One tyrosine stood out on the strands of the target, a YwqK family antitoxin from a Chitinophagales bacterium: three residues of the starting minibinder converged on it. All structures and binding outcomes here were predicted by computation, not measured.

Target: MQRCLHILFLFFGSFLFGQNSETPHAFKLPGNSFNDIKYRTENGVQIPDKYEKIFKAKEDKDSVIYFEFYDHGKHWNVYRYIVENKKTYLSGWQKEYDDEGRLYTERFCEKGERKCKIYRSYTYYPGGRLMSNASYLGNDRDGNHFYYYTNGQLRECMEFENDRLLNVLAYYDQEGNALEVGNFCDGEGMVNIYSMNGRIIQRKLFHKGKVKKVFAVPDTN

Starting binder: METVKLELKGVEYEFPATFEGLYDLMDRLAELYAGAEDPKRTKRELQQFRMEAFSEILDVMLAQ

Folding the sequences together gives this model.
Amino acid sequence: MQRCLHILFLFFGSFLFGQNSETPHAFKLPGNSFNDIKYRTENGVQIPDKYEKIFKAKEDKDSVIYFEFYDHGKHWNVYRYIVENKKTYLSGWQKEYDDEGRLYTERFCEKGERKCKIYRSYTYYPGGRLMSNASYLGNDRDGNHFYYYTNGQLRECMEFENDRLLNVLAYYDQEGNALEVGNFCDGEGMVNIYSMNGRIIQRKLFHKGKVKKVFAVPDTN
Amino acid sequence: METVKLELKGVEYEFPATFEGLYDLMDRLAELYAGAEDPKRTKRELQQFRMEAFSEILDVMLAQ
């Protein structure tokens, strides 16, 4: 029986998804859009609060709608829908860009699933290196979640089911050395939380895969 | 006037099937959940709700 042994898997297949080396570009939108720009006053100046643009296209015989909008003028979003049988479906890549136009996050929506509730999400550091690769079922974390340091080294792989932490499959410092997880098995026990410098800064007590209590670790030199 | 009904966190919301109607609701929801116990999950829930709401609004627009 190895269910309660804290064995960190040596994860030899570090995922370096191809960096998005291309500067993200806004989709070229046709002039036919539903522009509904709302303004607010900030320090005596009117600034855009929200707006959207919609355009229709044909892609490989699919009728497609792209919906671009800013939320509080900070994050530019592009949603993609297909139209089938007079209904819209989230389909293909859904993207969010930071205020400098760089791809920040994306998720892929499978064709035929209208709500895009089963998906993987990819989030990127500035410069395009992968920050995280996460899997969701609805709003619940589900499956293996990967997090990386800015240098591309895998930081952790966490296994979730129904938004509950089941296992810590990988746990590394910036140099690829294994970190001690703690007394955690099958959703129960303590998980050490490390700073970027490899020092324990918290311990989290889990019960049935949920955080029950957080213990701060004093800063002692 | 067409409306959309959509559930968030077990609560059904009804709003006009317009972008303005949705934006007004999203502002209220952001305030309502500002102190959420699990802010990362709440952010995902609000984003998912918005994506679904746009789909519902687009459906109404296409039916006209």

That tyrosine was Tyr81. The binder's second helix ran across it, while its first helix lay near the target's Glu52 and Phe67. Every edit was made on the binder's best design so far, called the reference. Three-letter names denote target residues unless marked as the binder's.

The first trial changed phenylalanine 19 to tyrosine, where the first helix rested on Glu52, Ile54 and Phe67. It came out behind in the prediction. The tyrosine lost Phe67, and the binder's Tyr23 lost its hydrogen bond to Glu52, suggesting that the added hydroxyl fitted this partly nonpolar patch poorly.

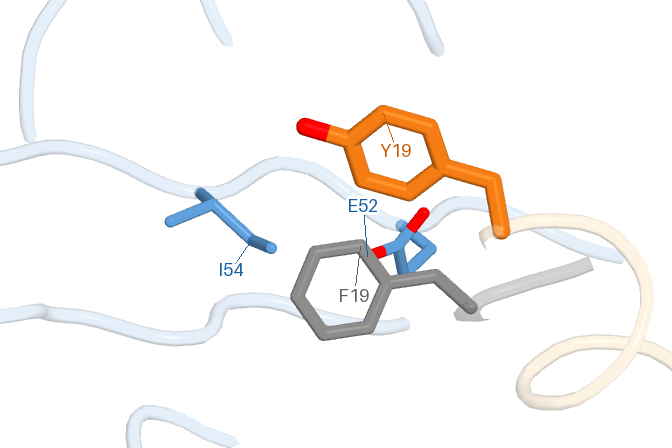
Phenylalanine 19 to tyrosine near Glu52 and Ile54, with the old side chain gray, the new one orange and target residues blue. Each close-up shows one of several predicted models, with close polar atoms joined by dashes; the text goes by what most predictions agree on, which may be fewer bonds.

Trial 2 combined arginine 44 to asparagine, glutamine 47 to aspartate and aspartate 59 to glutamine, all in the second helix. The old residues had, respectively, paired with Asp163, grazed Glu96 and hydrogen-bonded to Thr88. Predicted affinity decreased. The Asp163 pairing and Thr88 bonds disappeared, and the new aspartate faced Glu96's like charge; any of these could have contributed.

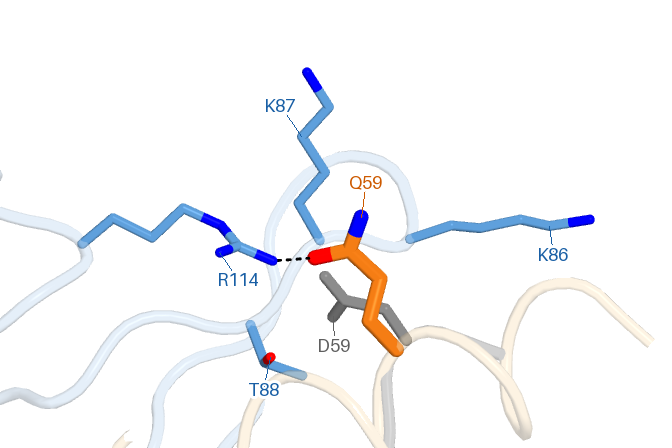
Aspartate 59 to glutamine, with Lys87, Thr88 and Arg114.

Trial 3 changed phenylalanine 19 to tryptophan, tyrosine 23 to histidine and arginine 41 to glutamate. The two rings had flanked Glu52, and the arginine had formed salt bridges with Asp140 and Asp163. The design was predicted to bind far more weakly. Both new rings still reached Glu52, but the glutamate replaced attraction with repulsion near Asp163, making it the likeliest cause.

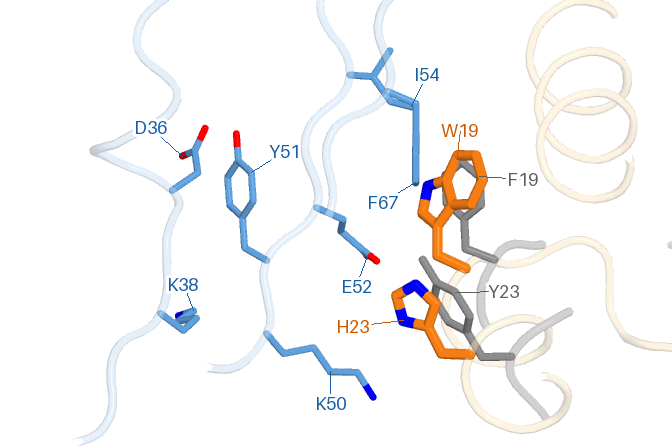
Phenylalanine 19 to tryptophan and tyrosine 23 to histidine, with Lys50, Glu52, Ile54 and Phe67.

In trial 4, the edit was phenylalanine 54 to valine, midway along the second helix, where the ring touched Phe67, Phe69 and Tyr79. Predicted affinity increased greatly, and this became the reference. Valine nestled against Phe67 and Tyr81, and the binder's Leu58 reached Ile65. A smaller nonpolar group probably let the helix settle better onto the aromatic surface.

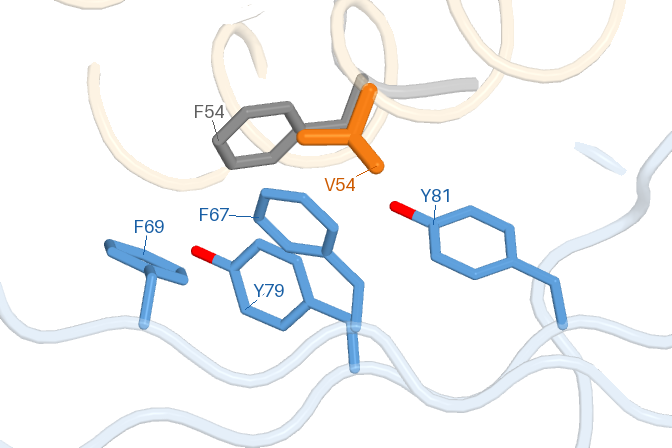
Phenylalanine 54 to valine among Phe67, Phe69, Tyr79 and Tyr81.

Trial 5 brought glutamate 20 to tryptophan, tyrosine 23 to aspartate and valine 54 to glutamate. These residues had engaged Lys38, the Lys50 and Glu52 pair, and the aromatic surface, respectively. The combination fell far behind in the prediction. Although the tryptophan found new contacts and the aspartate paired with Lys50, the aspartate also approached Asp71, and the glutamate put charge against Phe67. Both placements were plausibly costly.

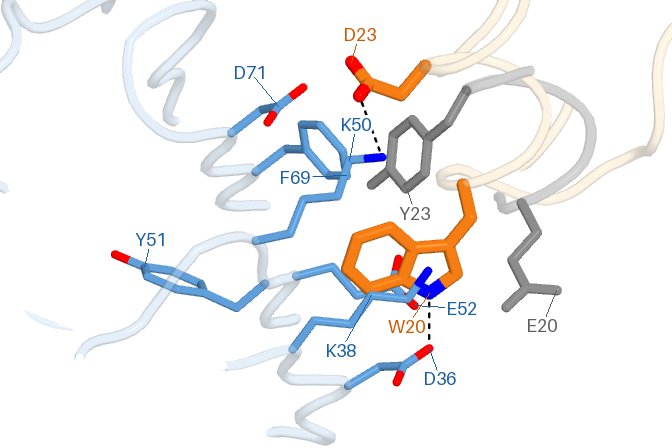
Glutamate 20 to tryptophan and tyrosine 23 to aspartate, with Lys38, Lys50, Glu52 and Asp71.

Trial 6 changed methionine 51 to aspartate. The methionine had lain among Tyr79, Leu90, Gln94 and Arg107, its backbone bonded to Tyr81. The edit was predicted to be very harmful. Aspartate gained a salt bridge to Arg107 but lost Tyr79, Gln94 and the backbone bond, so a charge pair apparently could not replace a long nonpolar side chain.

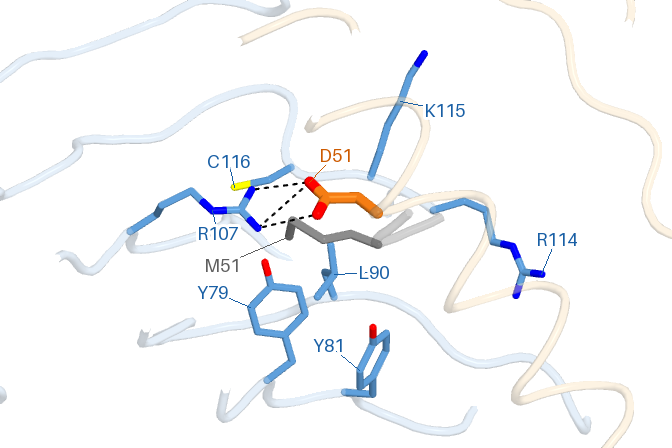
Methionine 51 to aspartate, with Tyr79, Tyr81, Leu90 and Arg107.

Trial 7 joined glutamate 45 to aspartate, serine 55 to threonine and leucine 62 to histidine. The glutamate had touched Asn139, the serine had leaned on Tyr81 while hydrogen-bonding to Thr88, and the leucine had met Val83 and Lys86. Predicted affinity decreased sharply. Aspartate and histidine each gained a hydrogen bond, but threonine lost all of serine's. Its extra methyl may have crowded the spot, though it was not tested alone.

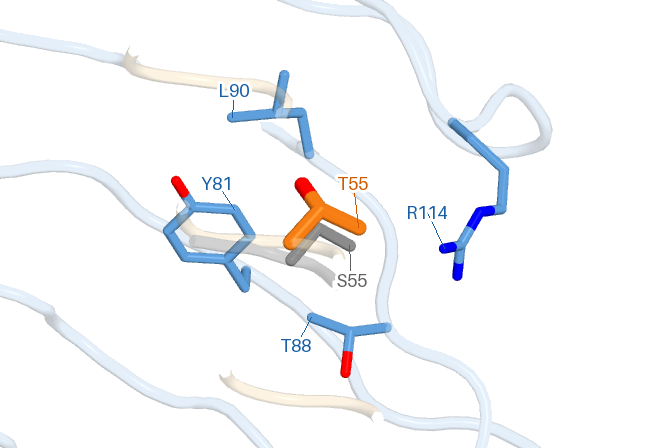
Serine 55 to threonine, with Tyr81 and Thr88.

Trial 8 changed only tyrosine 23 to lysine, replacing a ring that touched Lys50 and hydrogen-bonded to Glu52. This design was predicted to bind more weakly. The lysine paired with Asp36, but the Glu52 bond vanished and the binder's Phe19 left Phe67. The ring may have helped seat the first helix.

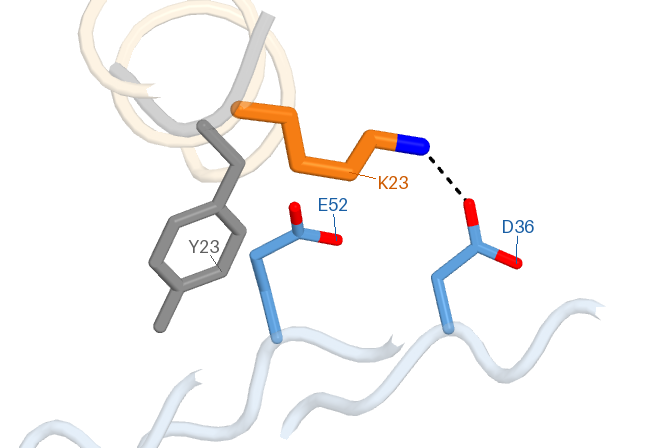
Tyrosine 23 to lysine, with Asp36 and Glu52.

In trial 9, the edits were tyrosine 23 to phenylalanine, glutamate 45 to lysine and arginine 50 to serine. The tyrosine had bonded to Glu52, the glutamate had touched Asn139, and the arginine had engaged Phe69, Asp71 and Tyr79. Together they were predicted to be harmless, leaving the reference in place. In a shifted pose, phenylalanine spread across Tyr51, Phe69 and their neighbours, and serine kept a bond to Tyr79, perhaps offsetting the lost salt bridges.

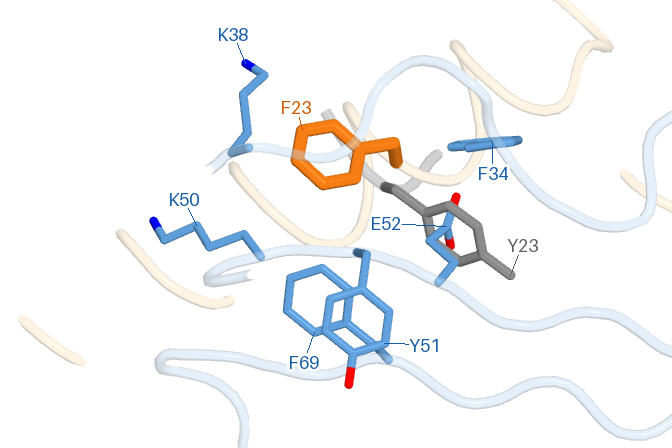
Tyrosine 23 to phenylalanine, with Lys50, Tyr51, Glu52 and Phe69.

Trial 10 made glycine 35 to aspartate, lysine 40 to glutamate and valine 54 to phenylalanine. Only the valine had steady contacts, with Phe67 and Tyr81. The design came out behind in the prediction. The restored ring returned to its old partners, and the binder's Met51 lost its backbone bond to Tyr81, consistent with too much bulk at position 54.

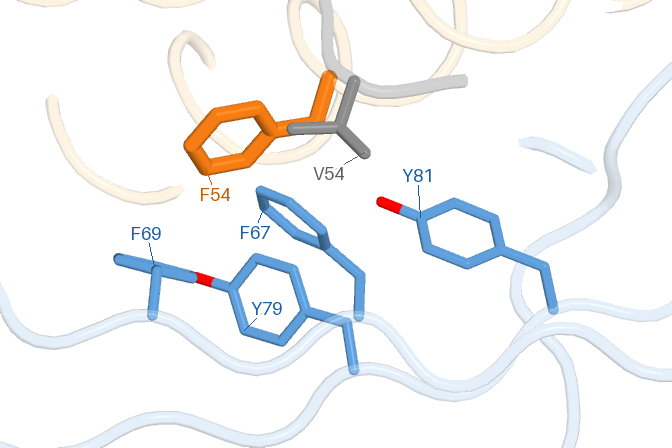
Valine 54 to phenylalanine, with Phe67, Phe69, Tyr79 and Tyr81.

Trial 11 combined leucine 32 to glutamate and lysine 40 to glycine, both off the interface, with valine 54 to tyrosine, beside Phe67 and Tyr81. Predicted affinity decreased. Like phenylalanine, tyrosine touched Phe67, Phe69 and Tyr79 but missed Tyr81. Bulk was again a likely reason, although glycine could also have loosened the helix.

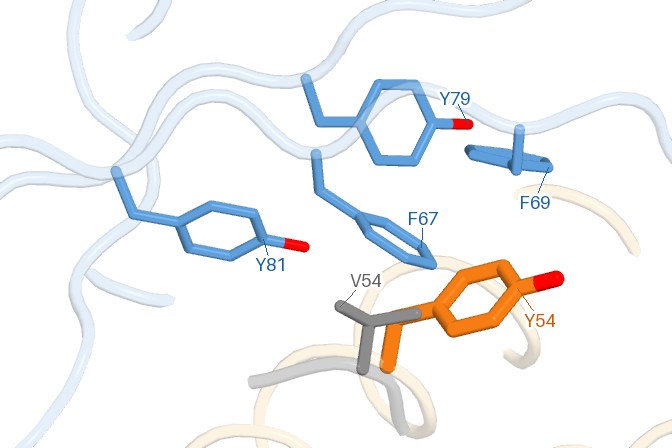
Valine 54 to tyrosine, with Phe67, Phe69, Tyr79 and Tyr81.

Trial 12 changed leucine 62 to tyrosine, where the end of the second helix met Val83 and Lys86. It was predicted to be harmful. The ring abandoned both for Lys56 and Ile65, suggesting that a compact aliphatic group suited this corner better.

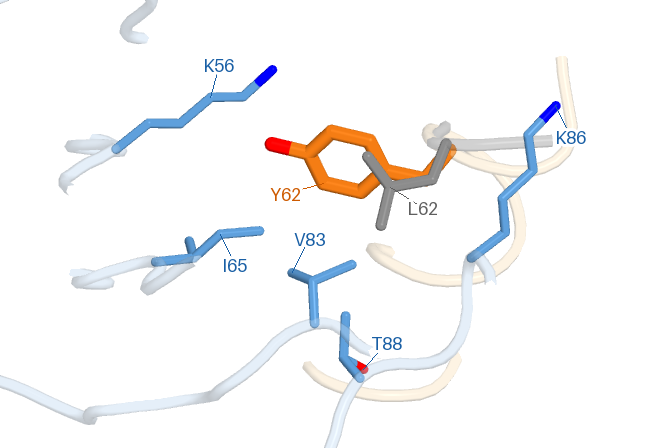
Leucine 62 to tyrosine, with Lys56, Ile65, Val83 and Lys86.

Trial 13 introduced lysine 40 to glutamate, lysine 43 to leucine and methionine 61 to glutamate. Neither lysine had a steady partner, and the methionine only brushed Ile54. The design was predicted to bind more tightly and became the reference. The pose shifted, the leucine grazed Tyr104 and the binder's Gln47 settled against Glu96. These small changes did not clearly explain the gain.

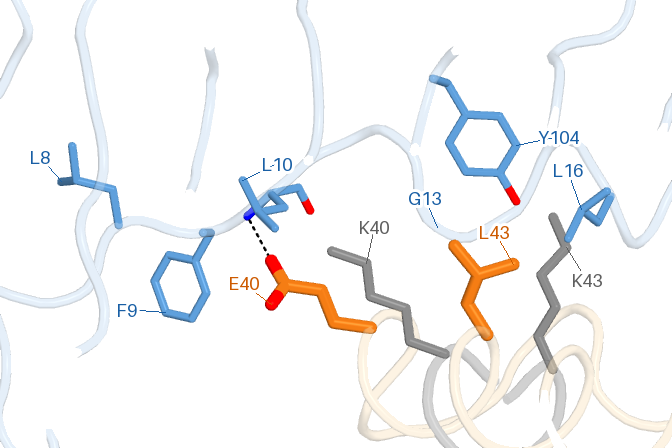
Lysine 43 to leucine and lysine 40 to glutamate, with Tyr104, Phe9 and Leu10.

Trial 14 changed phenylalanine 19 to asparagine, tyrosine 23 to phenylalanine and aspartate 27 to asparagine. These first-helix residues had held Ile54 and Phe67, Glu52, and Lys50, respectively. Predicted affinity decreased. The pose moved, position 19 barely reached Phe67, and the Glu52 hydrogen bond and Lys50 salt bridge were gone. Since phenylalanine 23 had been tolerated in another combination, the asparagines seemed likelier causes.

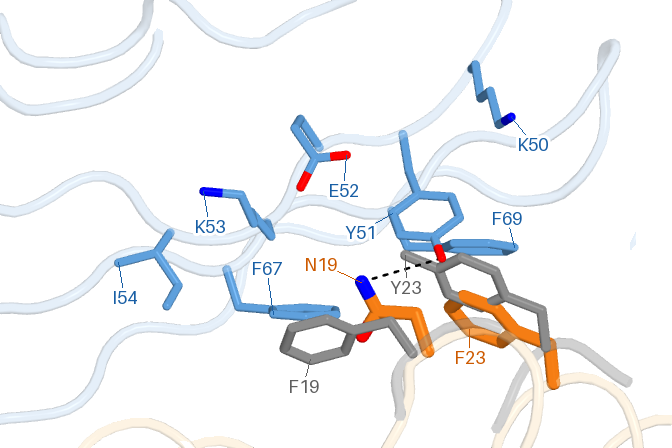
Phenylalanine 19 to asparagine and tyrosine 23 to phenylalanine, with Glu52, Ile54, Phe67 and Phe69.

Trial 15 changed glutamate 61 to leucine, at a position lacking steady target contact. The prediction was essentially level, and the reference stayed. The pose shifted, but leucine found no lasting partner either, suggesting that glutamate was not specifically needed.

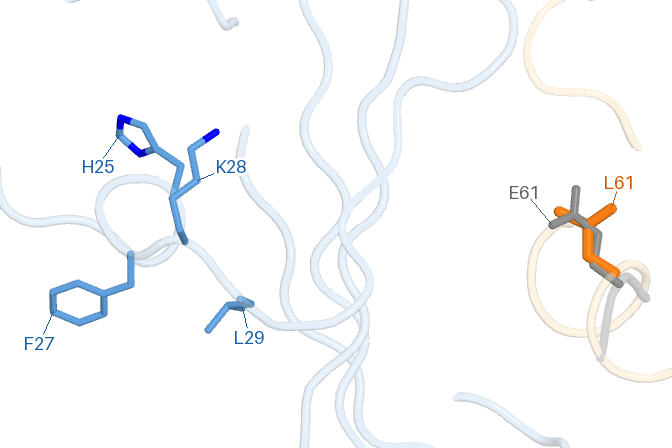
Glutamate 61 to leucine, with His25, Phe27, Lys28 and Leu29.

Trial 16 made alanine 30 to lysine, leucine 32 to glutamate and aspartate 59 to asparagine. Only the aspartate had engaged the target, at Lys87 and Thr88. The edits were predicted to be harmless but were not carried forward. Despite a shifted pose, asparagine preserved both Thr88 hydrogen bonds, which apparently did not require charge.

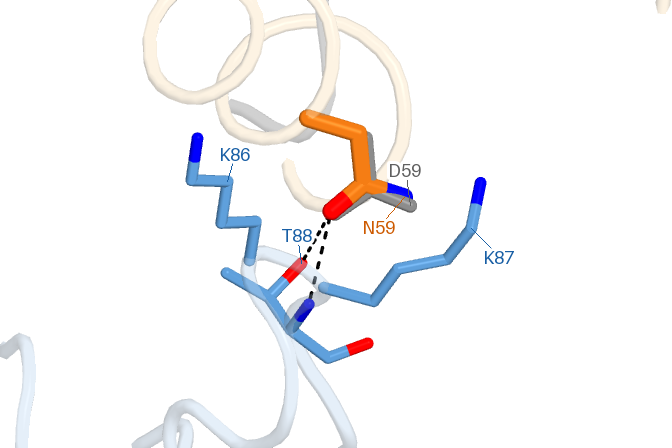
Aspartate 59 to asparagine, with Lys86, Lys87 and Thr88.

The best design overall came from trial 13, carrying phenylalanine 54 to valine, lysine 40 to glutamate, lysine 43 to leucine and methionine 61 to glutamate. It was predicted to bind far more tightly than the start, with a confidently modelled interface.

Final binder: METVKLELKGVEYEFPATFEGLYDLMDRLAELYAGAEDPERTLRELQQFRMEAVSEILDVELAQ

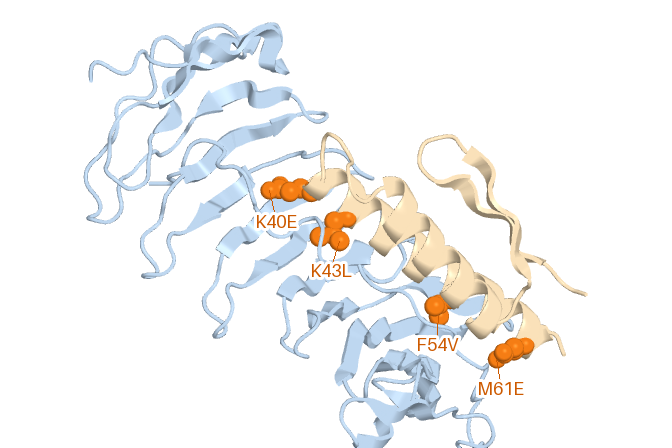
The final complex, with the target pale blue, the binder pale orange and side chains differing from the start as orange spheres.

Against this target, the predictions favored a helix with a small nonpolar side chain at binder position 54, beside Phe67 and Tyr81, methionine at 51 and leucine at 62. On the first helix they favored phenylalanine at 19 and tyrosine, or possibly phenylalanine, at 23. Combined edits gave weaker support for serine at 55 and aspartate or asparagine at 59, both bonding to Thr88, and for arginine at 41, facing Asp140 and Asp163. They argued against large rings at 54 or 62, charge at 51 or 54, and acidic groups beside the target's own acids.